# Residue swaps in a minibinder against a Saccharospirillum DUF6942 family protein

Target, the DUF6942 family protein: MFSLSGLGDRSPLLVVCTPHRPPGIQSDRSKGVLPLVRNQLEQLTQAGGNHWRKIFNLYAKLLHGLTPLEPDWQTCREQRLLQTDSACALVFEQKWIPEPGQLCIVMGQTYGRSLGWMANDQVLPAEHPFVQHPEQAVIVTPYFDYRQLSNARLTSLVQLIAGEHPHWLTAFSKRSHQFSADN

Starting minibinder, 94 residues: MNIDPEKAKEIFKDFFENDDVDDSDEDAKKFIALLKKKGQPDVEGVYPPKDGSDLKVGYAVLVKKGKDRVNVDLYFDLKKGKYGYEVRPAKDLQ

In silico complex, binder last:
């Protein structure tokens, strides 16, 4: 029995890393990252429950905030999130080292510490709850839960990425516009 | 008139499993209103977990208990897939 490494584009520029695995994603033939098709998120949400719905919604809000190609984030969730050529992926339960041109978002400071992206005595600051790794393109954020990553904090994260990773955002925006033109 | 943590846990479970809120700013407001509606009137506030937990998701509910204040953590344990609670002494959450 093989376990998936994640969901989304197999050639991502944005990689979100979670310490958890949604139920019902076991595949005895698939390895690596599995691209979603439209409406497959509904099946995953039914299997994974409301906390996984919120993870996908927050990711869609992040994606739409970075590249607002759709009328709203709900449309982004349905039409772009974690699909082939979307340039975004969600990786489960493993340390992902960003390749050149990638930006990694690690959800949760406990996970960030356990992977070595944050020092053991480091905390996410209350007023600006993001820690950037000094050498790798990795940002540790609060867990993707509405109680921890509010709309205001999500806006702050988008602003941080735009300010600190402008060349990455240019490349990501180009890939996102190409996705929108092709679909 | 003190909080009943077991009842509050069941209210949290129903809320967590059935809410349709997609606005993170409204989620806490709805939950505190629900707690008060369901007979938990000593609730002073509902706060996210302070440590940015990626093991448990839920609320820290600040409530009166006699002359004191306590936190009741109401959570879903992401690894075990179970609901729980923990009563702690009050601390500044924000």
């Amino acid at each position: 029995m093989f376990s998936l490494s994640g969901l989304g584009d197999r050639s991502p520029l944005l990689v979100v890393c979670t310490p958890h695995r949604p139920p019902g994603i076991q595949s005895d033939r698939s390895k690596g990252v599995l691209p979603l098709v439209r409406n497959q998120l509904e099946q995953l949400t039914q299997a994974g429950g409301n906390h996984w719905r919120k993870i996908f919604n927050l990711y869609a809000k992040l994606l739409h905030g970075l590249t607002p190609l759709e009328p709203d984030w709900q449309t982004c969730r349905e039409q772009r999130l974690l699909q082939t050529d979307s340039a975004c992926a969600l990786v489960f339960e493993q340390k992902w080292i960003p390749e050149p041109g990638q930006l990694c978002i690690v959800m949760g400071q406990t996970y960030g510490r356990s992977l070595g992206w944050m020092a053991n005595d480091q905390v996410l600051p209350a007023e600006h709850p993001f820690v950037q790794h000094p050498e790798q393109a990795v940002i540790v954020t609060p867990y993707f839960d509405y109680r921890q990553l509010s709309n205001a904090r999500l806006t702050s994260l988008v602003q941080l990425i735009a300010g600190e990773h402008p060349h990455w955002l240019t490349a990501f925006s180009k890939r996102s516009h190409q996705f929108s033109a092709d679909n | 008139m003190n909080i009943d943590p077991e009842k509050a846990k069941e209210i949290f479970k129903d809320f967590f499993e059935n809410d349709d809120v997609d606005d993170s700013d409204e989620d806490a407001k709805k939950f505190i209103a629900l707690l008060k509606k369901k007979g938990q009137p000593d609730v002073e506030g509902v706060y996210p977990p302070k440590d940015g937990s990626d093991l448990k998701v839920g609320y820290a509910v600040l409530v009166k208990k006699g002359k004191d204040r306590v936190n009741v953590d109401l959570y879903f344990d992401l690894k075990k897939g179970k609901y729980g609670y923990e009563v702690r002494p009050a601390k500044d959450l924000q």

The site included a helical face bearing target Asn50, His51, Arg53 and Lys54, a loop spanning target Tyr143 to Ser150, and a patch formed by target Pro19, His20 and Gly108 to Tyr111. The binder met it largely through two aspartate-rich stretches, around its own Asp22 and Asp54.

All structures and binding effects described here were predicted by computation, and none was measured. Each variant was compared with the reference, meaning the best design up to that point.

## 1. S53P/D54E

Binder Ser53 made a backbone hydrogen bond to target Gln148, while binder Asp54 hydrogen-bonded to target His20, Thr110 and Tyr111. The variant was predicted to associate far less readily than the reference. No reliable bound arrangement emerged. Proline's rigidity or glutamate's extra length may have disturbed a closely fitted loop.

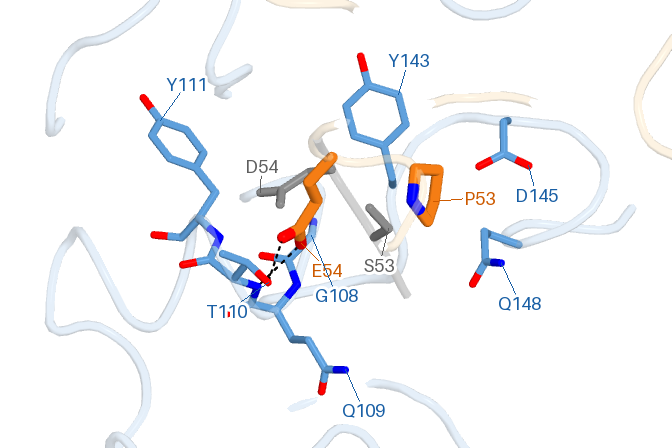
S53P/D54E, with old side chains in gray, new ones in orange, and target residues including Thr110, Tyr111 and Gln148 in blue. The close-ups each come from a single predicted structure, whose polar contacts are dashed; some don't hold up in repeat predictions, and the text doesn't count them.

## 2. Y59W

Binder Tyr59, on the second strand, rested against target Arg147. In silico, affinity declined sharply relative to the reference. The complex could not be modelled with confidence. Both rings can stack with arginine, so tryptophan's greater bulk was the likelier problem.

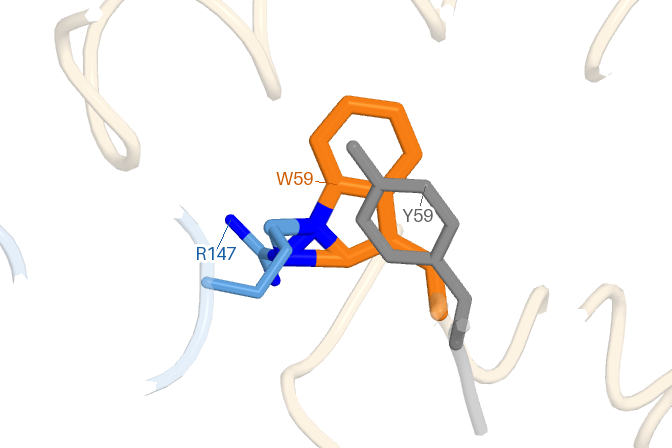
Y59W beside target Arg147.

## 3. F76Y

Binder Phe76, on the third strand, had no consistent target contact. The predicted effect on binding was neutral, and the swap was not kept. Tyrosine also stayed out of steady contact, suggesting that its hydroxyl found no target partner. Elsewhere, binder Asp22 lost its hydrogen bond to target Asn57.

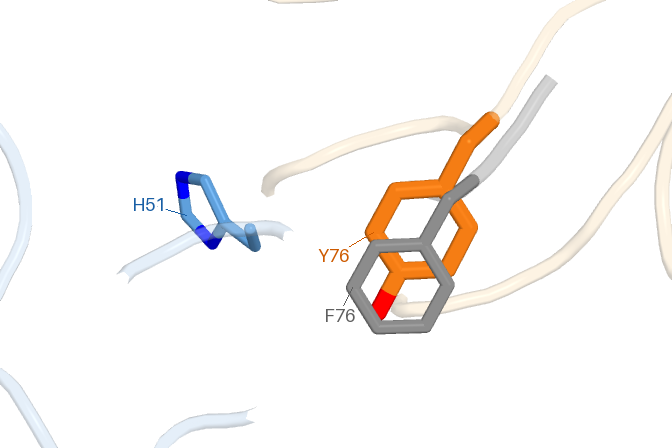
F76Y with target His51.

## 4. L78R

Binder Leu78, in a loop, nestled against target His20, His51 and Tyr143. With arginine there, modelled binding dropped. The binder's placement became uncertain, plausibly because a long, charged side chain suited this cluster of rings poorly.

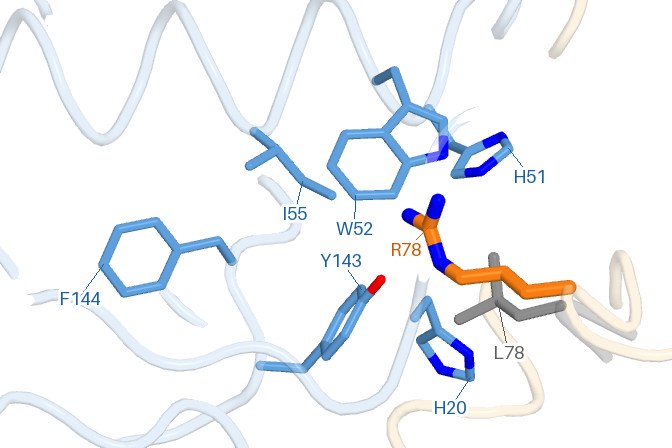
L78R overlaid on the reference pose, near target His20, His51 and Tyr143.

## 5. D22L

Binder loop residue Asp22 formed a salt bridge with target Arg53, hydrogen-bonded to target Asn57 and Lys61, and touched target Trp73. Engagement with the target was predicted to fade. No dependable complex resulted, probably because leucine offered neither the charge nor the side-chain hydrogen bonding that this polar face favored.

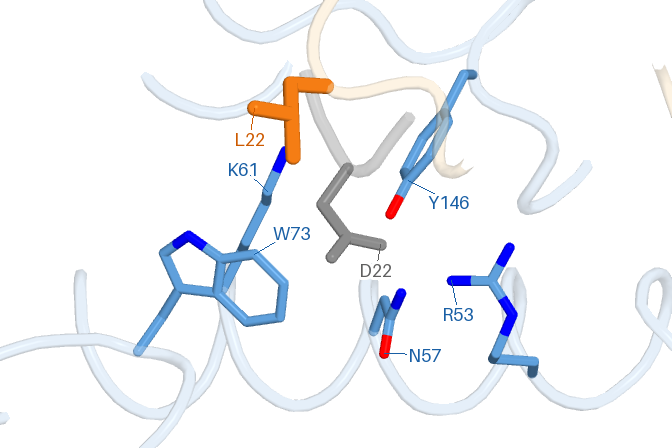
D22L among target Arg53, Asn57, Lys61 and Trp73.

## 6. D51Q/Y59W

The backbone of binder loop residue Asp51 bonded to target Gln109, and binder Tyr59 lay against target Arg147. The pair greatly weakened predicted binding. It gave no well-defined complex. Because Y59W alone had been very damaging, the effect of D51Q could not be judged.

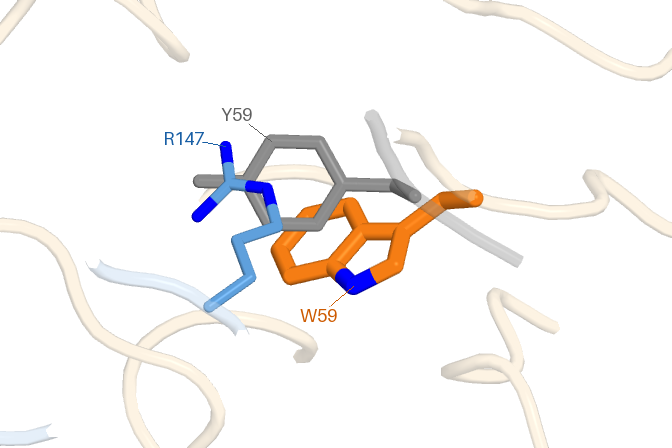
The Y59W swap of this pair, with target Arg147.

## 7. N2S

Binder Asn2, near the amino terminus, made no lasting target contact. The variant was predicted to associate far more readily, and it became the reference.

Ser2 also lay outside the interface, but contacts shifted elsewhere. Target Tyr146 gained hydrogen bonds from the backbones of binder Val21 and Asp22, and packing from binder Asp27. Losses included the salt bridge between binder Asp19 and target Lys54. Closer engagement of target Tyr146 may have helped, although the contacts did not explain how the swap produced it.

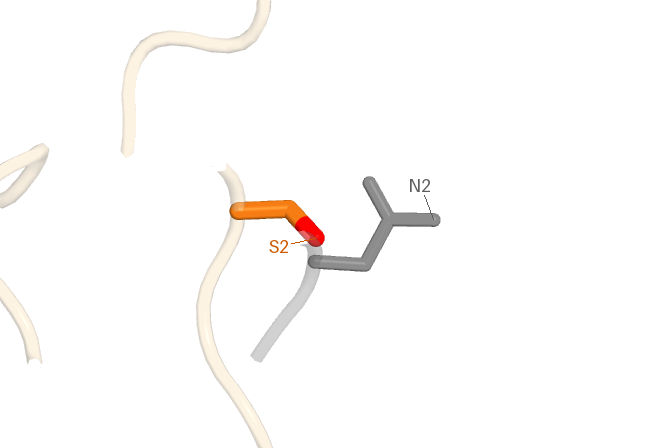
N2S, with no target residue close enough to draw.

## 8. D22W/D27Y

Binder Asp22 formed a salt bridge with target Arg53, and binder Asp27, in the second helix, now formed one with target Lys54. Computed affinity fell far below that of the reference. No trustworthy binding geometry was found. Replacing two carboxylates with bulky rings presumably spoiled the charge match, though their separate effects were unresolved.

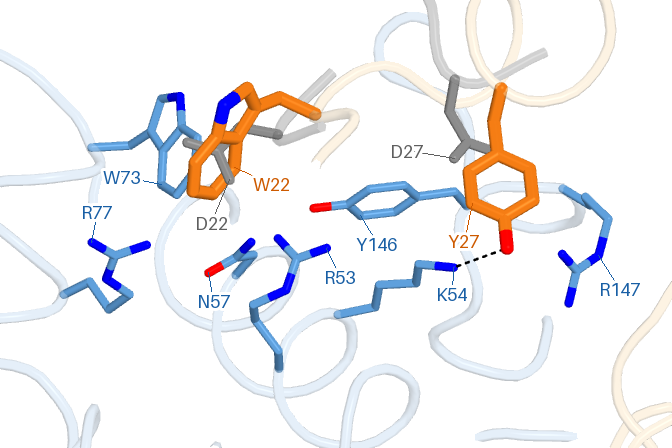
D22W/D27Y with target Arg53, Lys54, Trp73 and Tyr146.

## 9. V21D/S24D

The backbone of binder loop residue Val21 bonded to target Arg53 and Tyr146. Binder Ser24, in the second helix, touched target Tyr146 and hydrogen-bonded to target Arg147 and Asn151. The predicted effect was unfavorable for binding. Neither new aspartate held a target contact, and binder Asp22 lost its bond to target Tyr146. Extra charge in an already acidic stretch may have distorted it through repulsion.

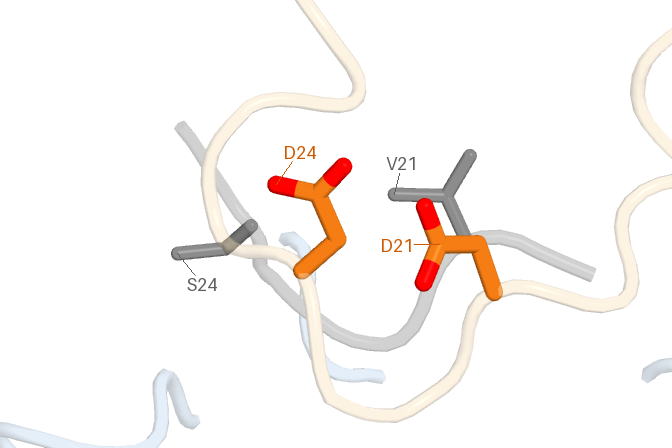
V21D/S24D, with the reference binder overlaid on the variant's pose and no target residue within drawing range.

## 10. P49R

Binder Pro49 sat in a loop without steady target contact. Predicted binding dropped steeply. The variant could not be placed reliably, so the contacts offered no explanation. Proline may have braced the loop, or the new arginine may have been repelled by nearby target Arg147.

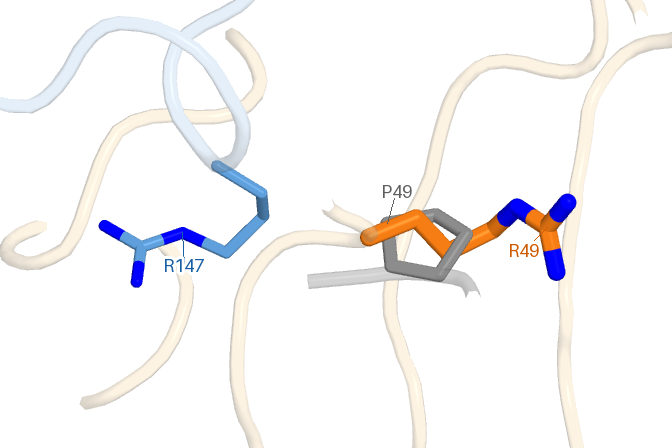
P49R overlaid on the reference pose, with target Arg147.

## 11. S24I

Binder Ser24 lay against target Tyr146, with its hydroxyl bonded to the backbone of target Asn151. Modelled engagement faded markedly. Isoleucine touched target Tyr146 and Arg147 but retained none of serine's hydrogen bonds, and binder Val21 and Asp22 each lost a backbone bond. The position seemed to need a small, neutral hydrogen-bond donor.

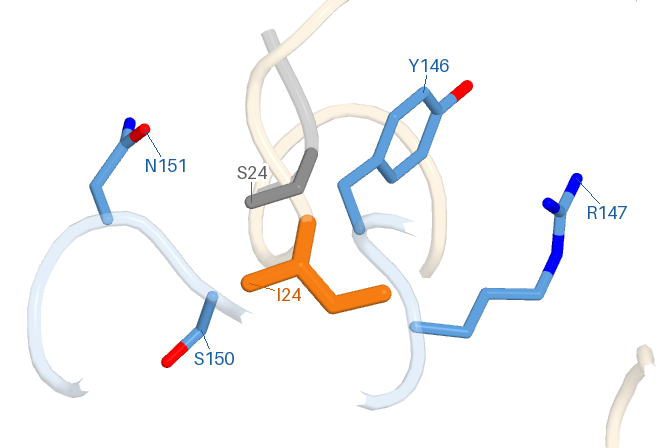
S24I among target Tyr146, Arg147, Ser150 and Asn151.

## 12. D19S/S53D

Both loop residues bonded through their backbones, binder Asp19 to target Asn50 and Arg53, and binder Ser53 to target Gln148. The pair strengthened predicted binding and joined N2S in the reference.

Binder Ser19 preserved the backbone bonds, whereas Asp53 had no stable target contact. Binder Asp54 gained bonds to target Gln109 and Gln148 while releasing target Pro19 and His20. Either that shift or reduced acidity around binder position 19 might have helped, and this variant alone could not separate them.

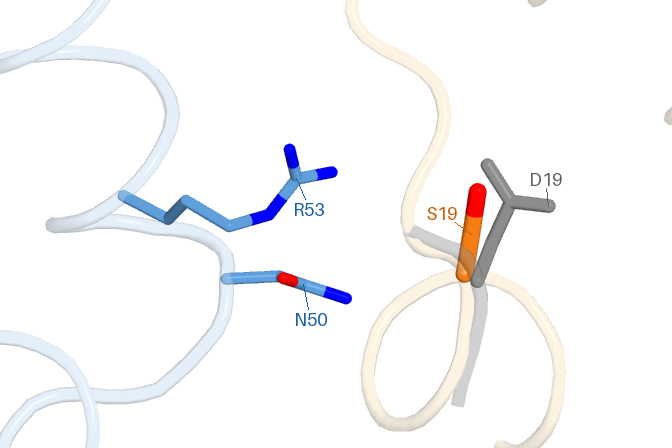
The D19S swap with target Asn50 and Arg53.

## 13. S24Y/L55F

Binder Ser24 hydrogen-bonded to target Arg147 and Asn151, and binder loop residue Leu55 touched target Thr110 and Tyr143. The variant was expected to associate far less readily than the reference.

Binder Tyr24 packed without hydrogen bonding, Phe55 met target Pro19, His20 and Thr110, and binder Asp22 lost its salt bridge to target Arg53. The resemblance to S24I suggested trouble at position 24, but L55F may also have contributed.

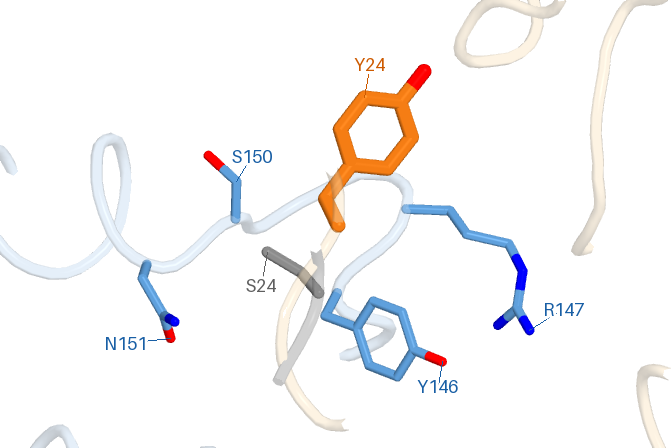
The S24Y swap with target Tyr146, Arg147 and Asn151.

## 14. D53S

This swap restored serine at binder position 53, where aspartate had no persistent target contact. In silico, affinity was on par with the reference, which kept Asp53. Serine recovered its backbone bond to target Gln148. Since the variant retained D19S without S53D, the gain in variant 12 probably came mainly from D19S.

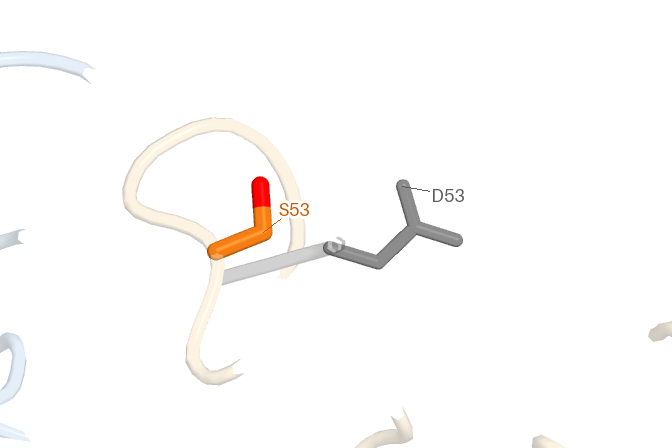
D53S, with no target residue near enough to show.

## 15. L78F

Binder Leu78 contacted target His20, His51 and Tyr143. The computed effect on binding was neutral, and leucine stayed. Phenylalanine touched both histidines but not the tyrosine, while hydrogen bonds were gained and lost elsewhere. Taken with L78R, this suggested that nonpolar character mattered more here than exact shape.

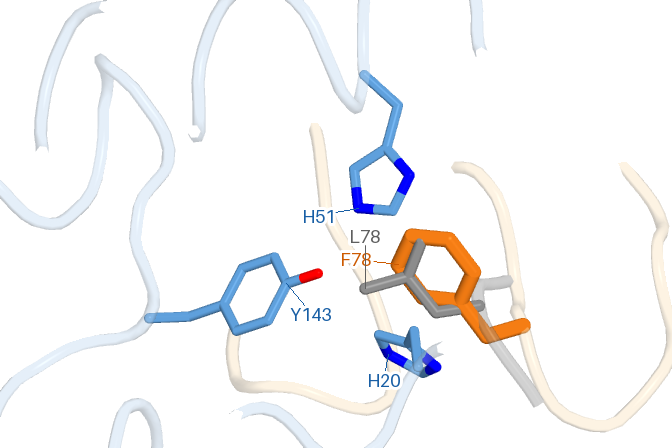
L78F with target His20, His51 and Tyr143.

## 16. D25L

Binder Asp25, in the second helix, only grazed target Arg147 and Asn151. With leucine, predicted binding dropped substantially. Leu25 held no target contact, binder Val21 lost its bonds to target Arg53 and Tyr146, and binder Asp22 lost its salt bridge. Aspartate often stabilizes the first turn of a helix, so it may have been positioning these neighbors.

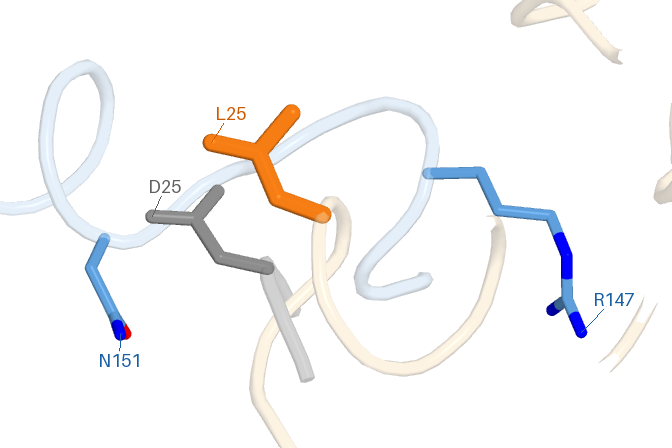
D25L near target Arg147 and Asn151.

## 17. K30A

Binder Lys30, further along the second helix, had no regular target contact. Engagement was predicted to intensify, and the swap was carried forward.

Alanine made no steady contact either. Binder Asp53 gained packing against target Gln109 and hydrogen bonds to target Thr110, while binder Asp54 gave up bonds to both and to target Gln148. Alanine may have steadied the helix or eased repulsion from a basic site, but the contacts did not establish a cause.

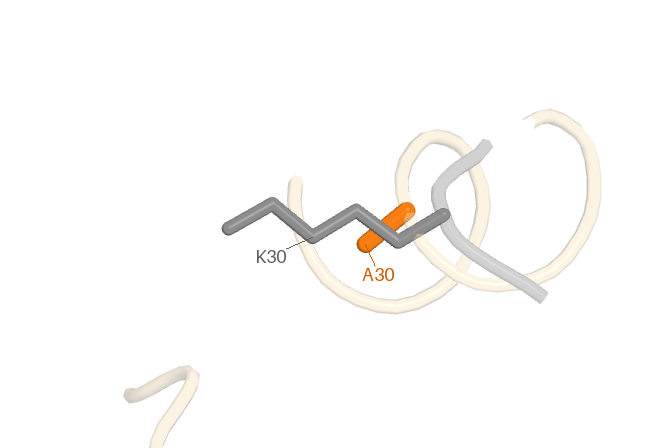
K30A, with no target residue close enough to appear.

## The best design

The best design combined N2S/D19S/K30A/S53D: MSIDPEKAKEIFKDFFENSDVDDSDEDAKAFIALLKKKGQPDVEGVYPPKDGDDLKVGYAVLVKKGKDRVNVDLYFDLKKGKYGYEVRPAKDLQ

It was predicted to bind far better than the starting design, and its interface was modelled with confidence.

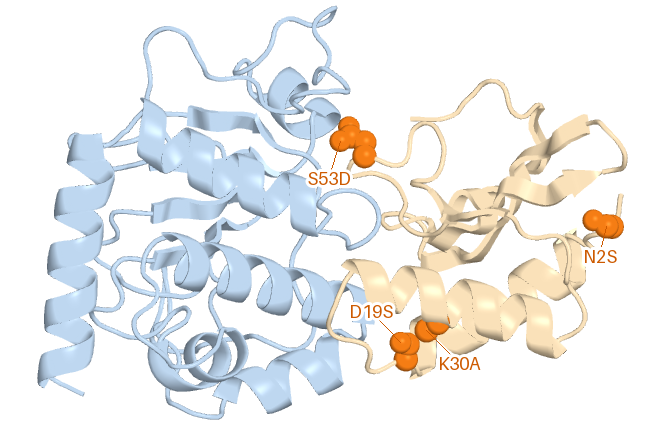
The whole final complex, with the target in pale blue, the binder in pale orange and the N2S/D19S/K30A/S53D side chains as orange spheres.

## What this target wants from a binder

The predictions favored precisely placed acids, with binder Asp22 facing target Arg53 and binder Asp27 facing target Arg147 in the final model. Between them, they favored a small hydroxyl at binder Ser24 and aspartate at position 25, both bonding to target Asn151. Binder Asp54 occupied the patch around target Tyr111, while its neighbor at position 53 accepted serine or aspartate.

Packing came from binder Phe16 against target His51, binder Pro48 and Tyr59 against target Arg147, and binder Val57 against target Tyr143. Binder position 78 suited a nonpolar side chain, leucine or phenylalanine, against target His20 and His51.

The predictions disfavored hydrophobic replacements at binder positions 22, 24 and 25, tryptophan at 59, arginine at 49 or 78, and the pairs V21D/S24D and S53P/D54E. They favored preserving the polar network and using small residues (binder Ser2, Ser19 and Ala30) at positions that lay outside the interface or joined it through the backbone.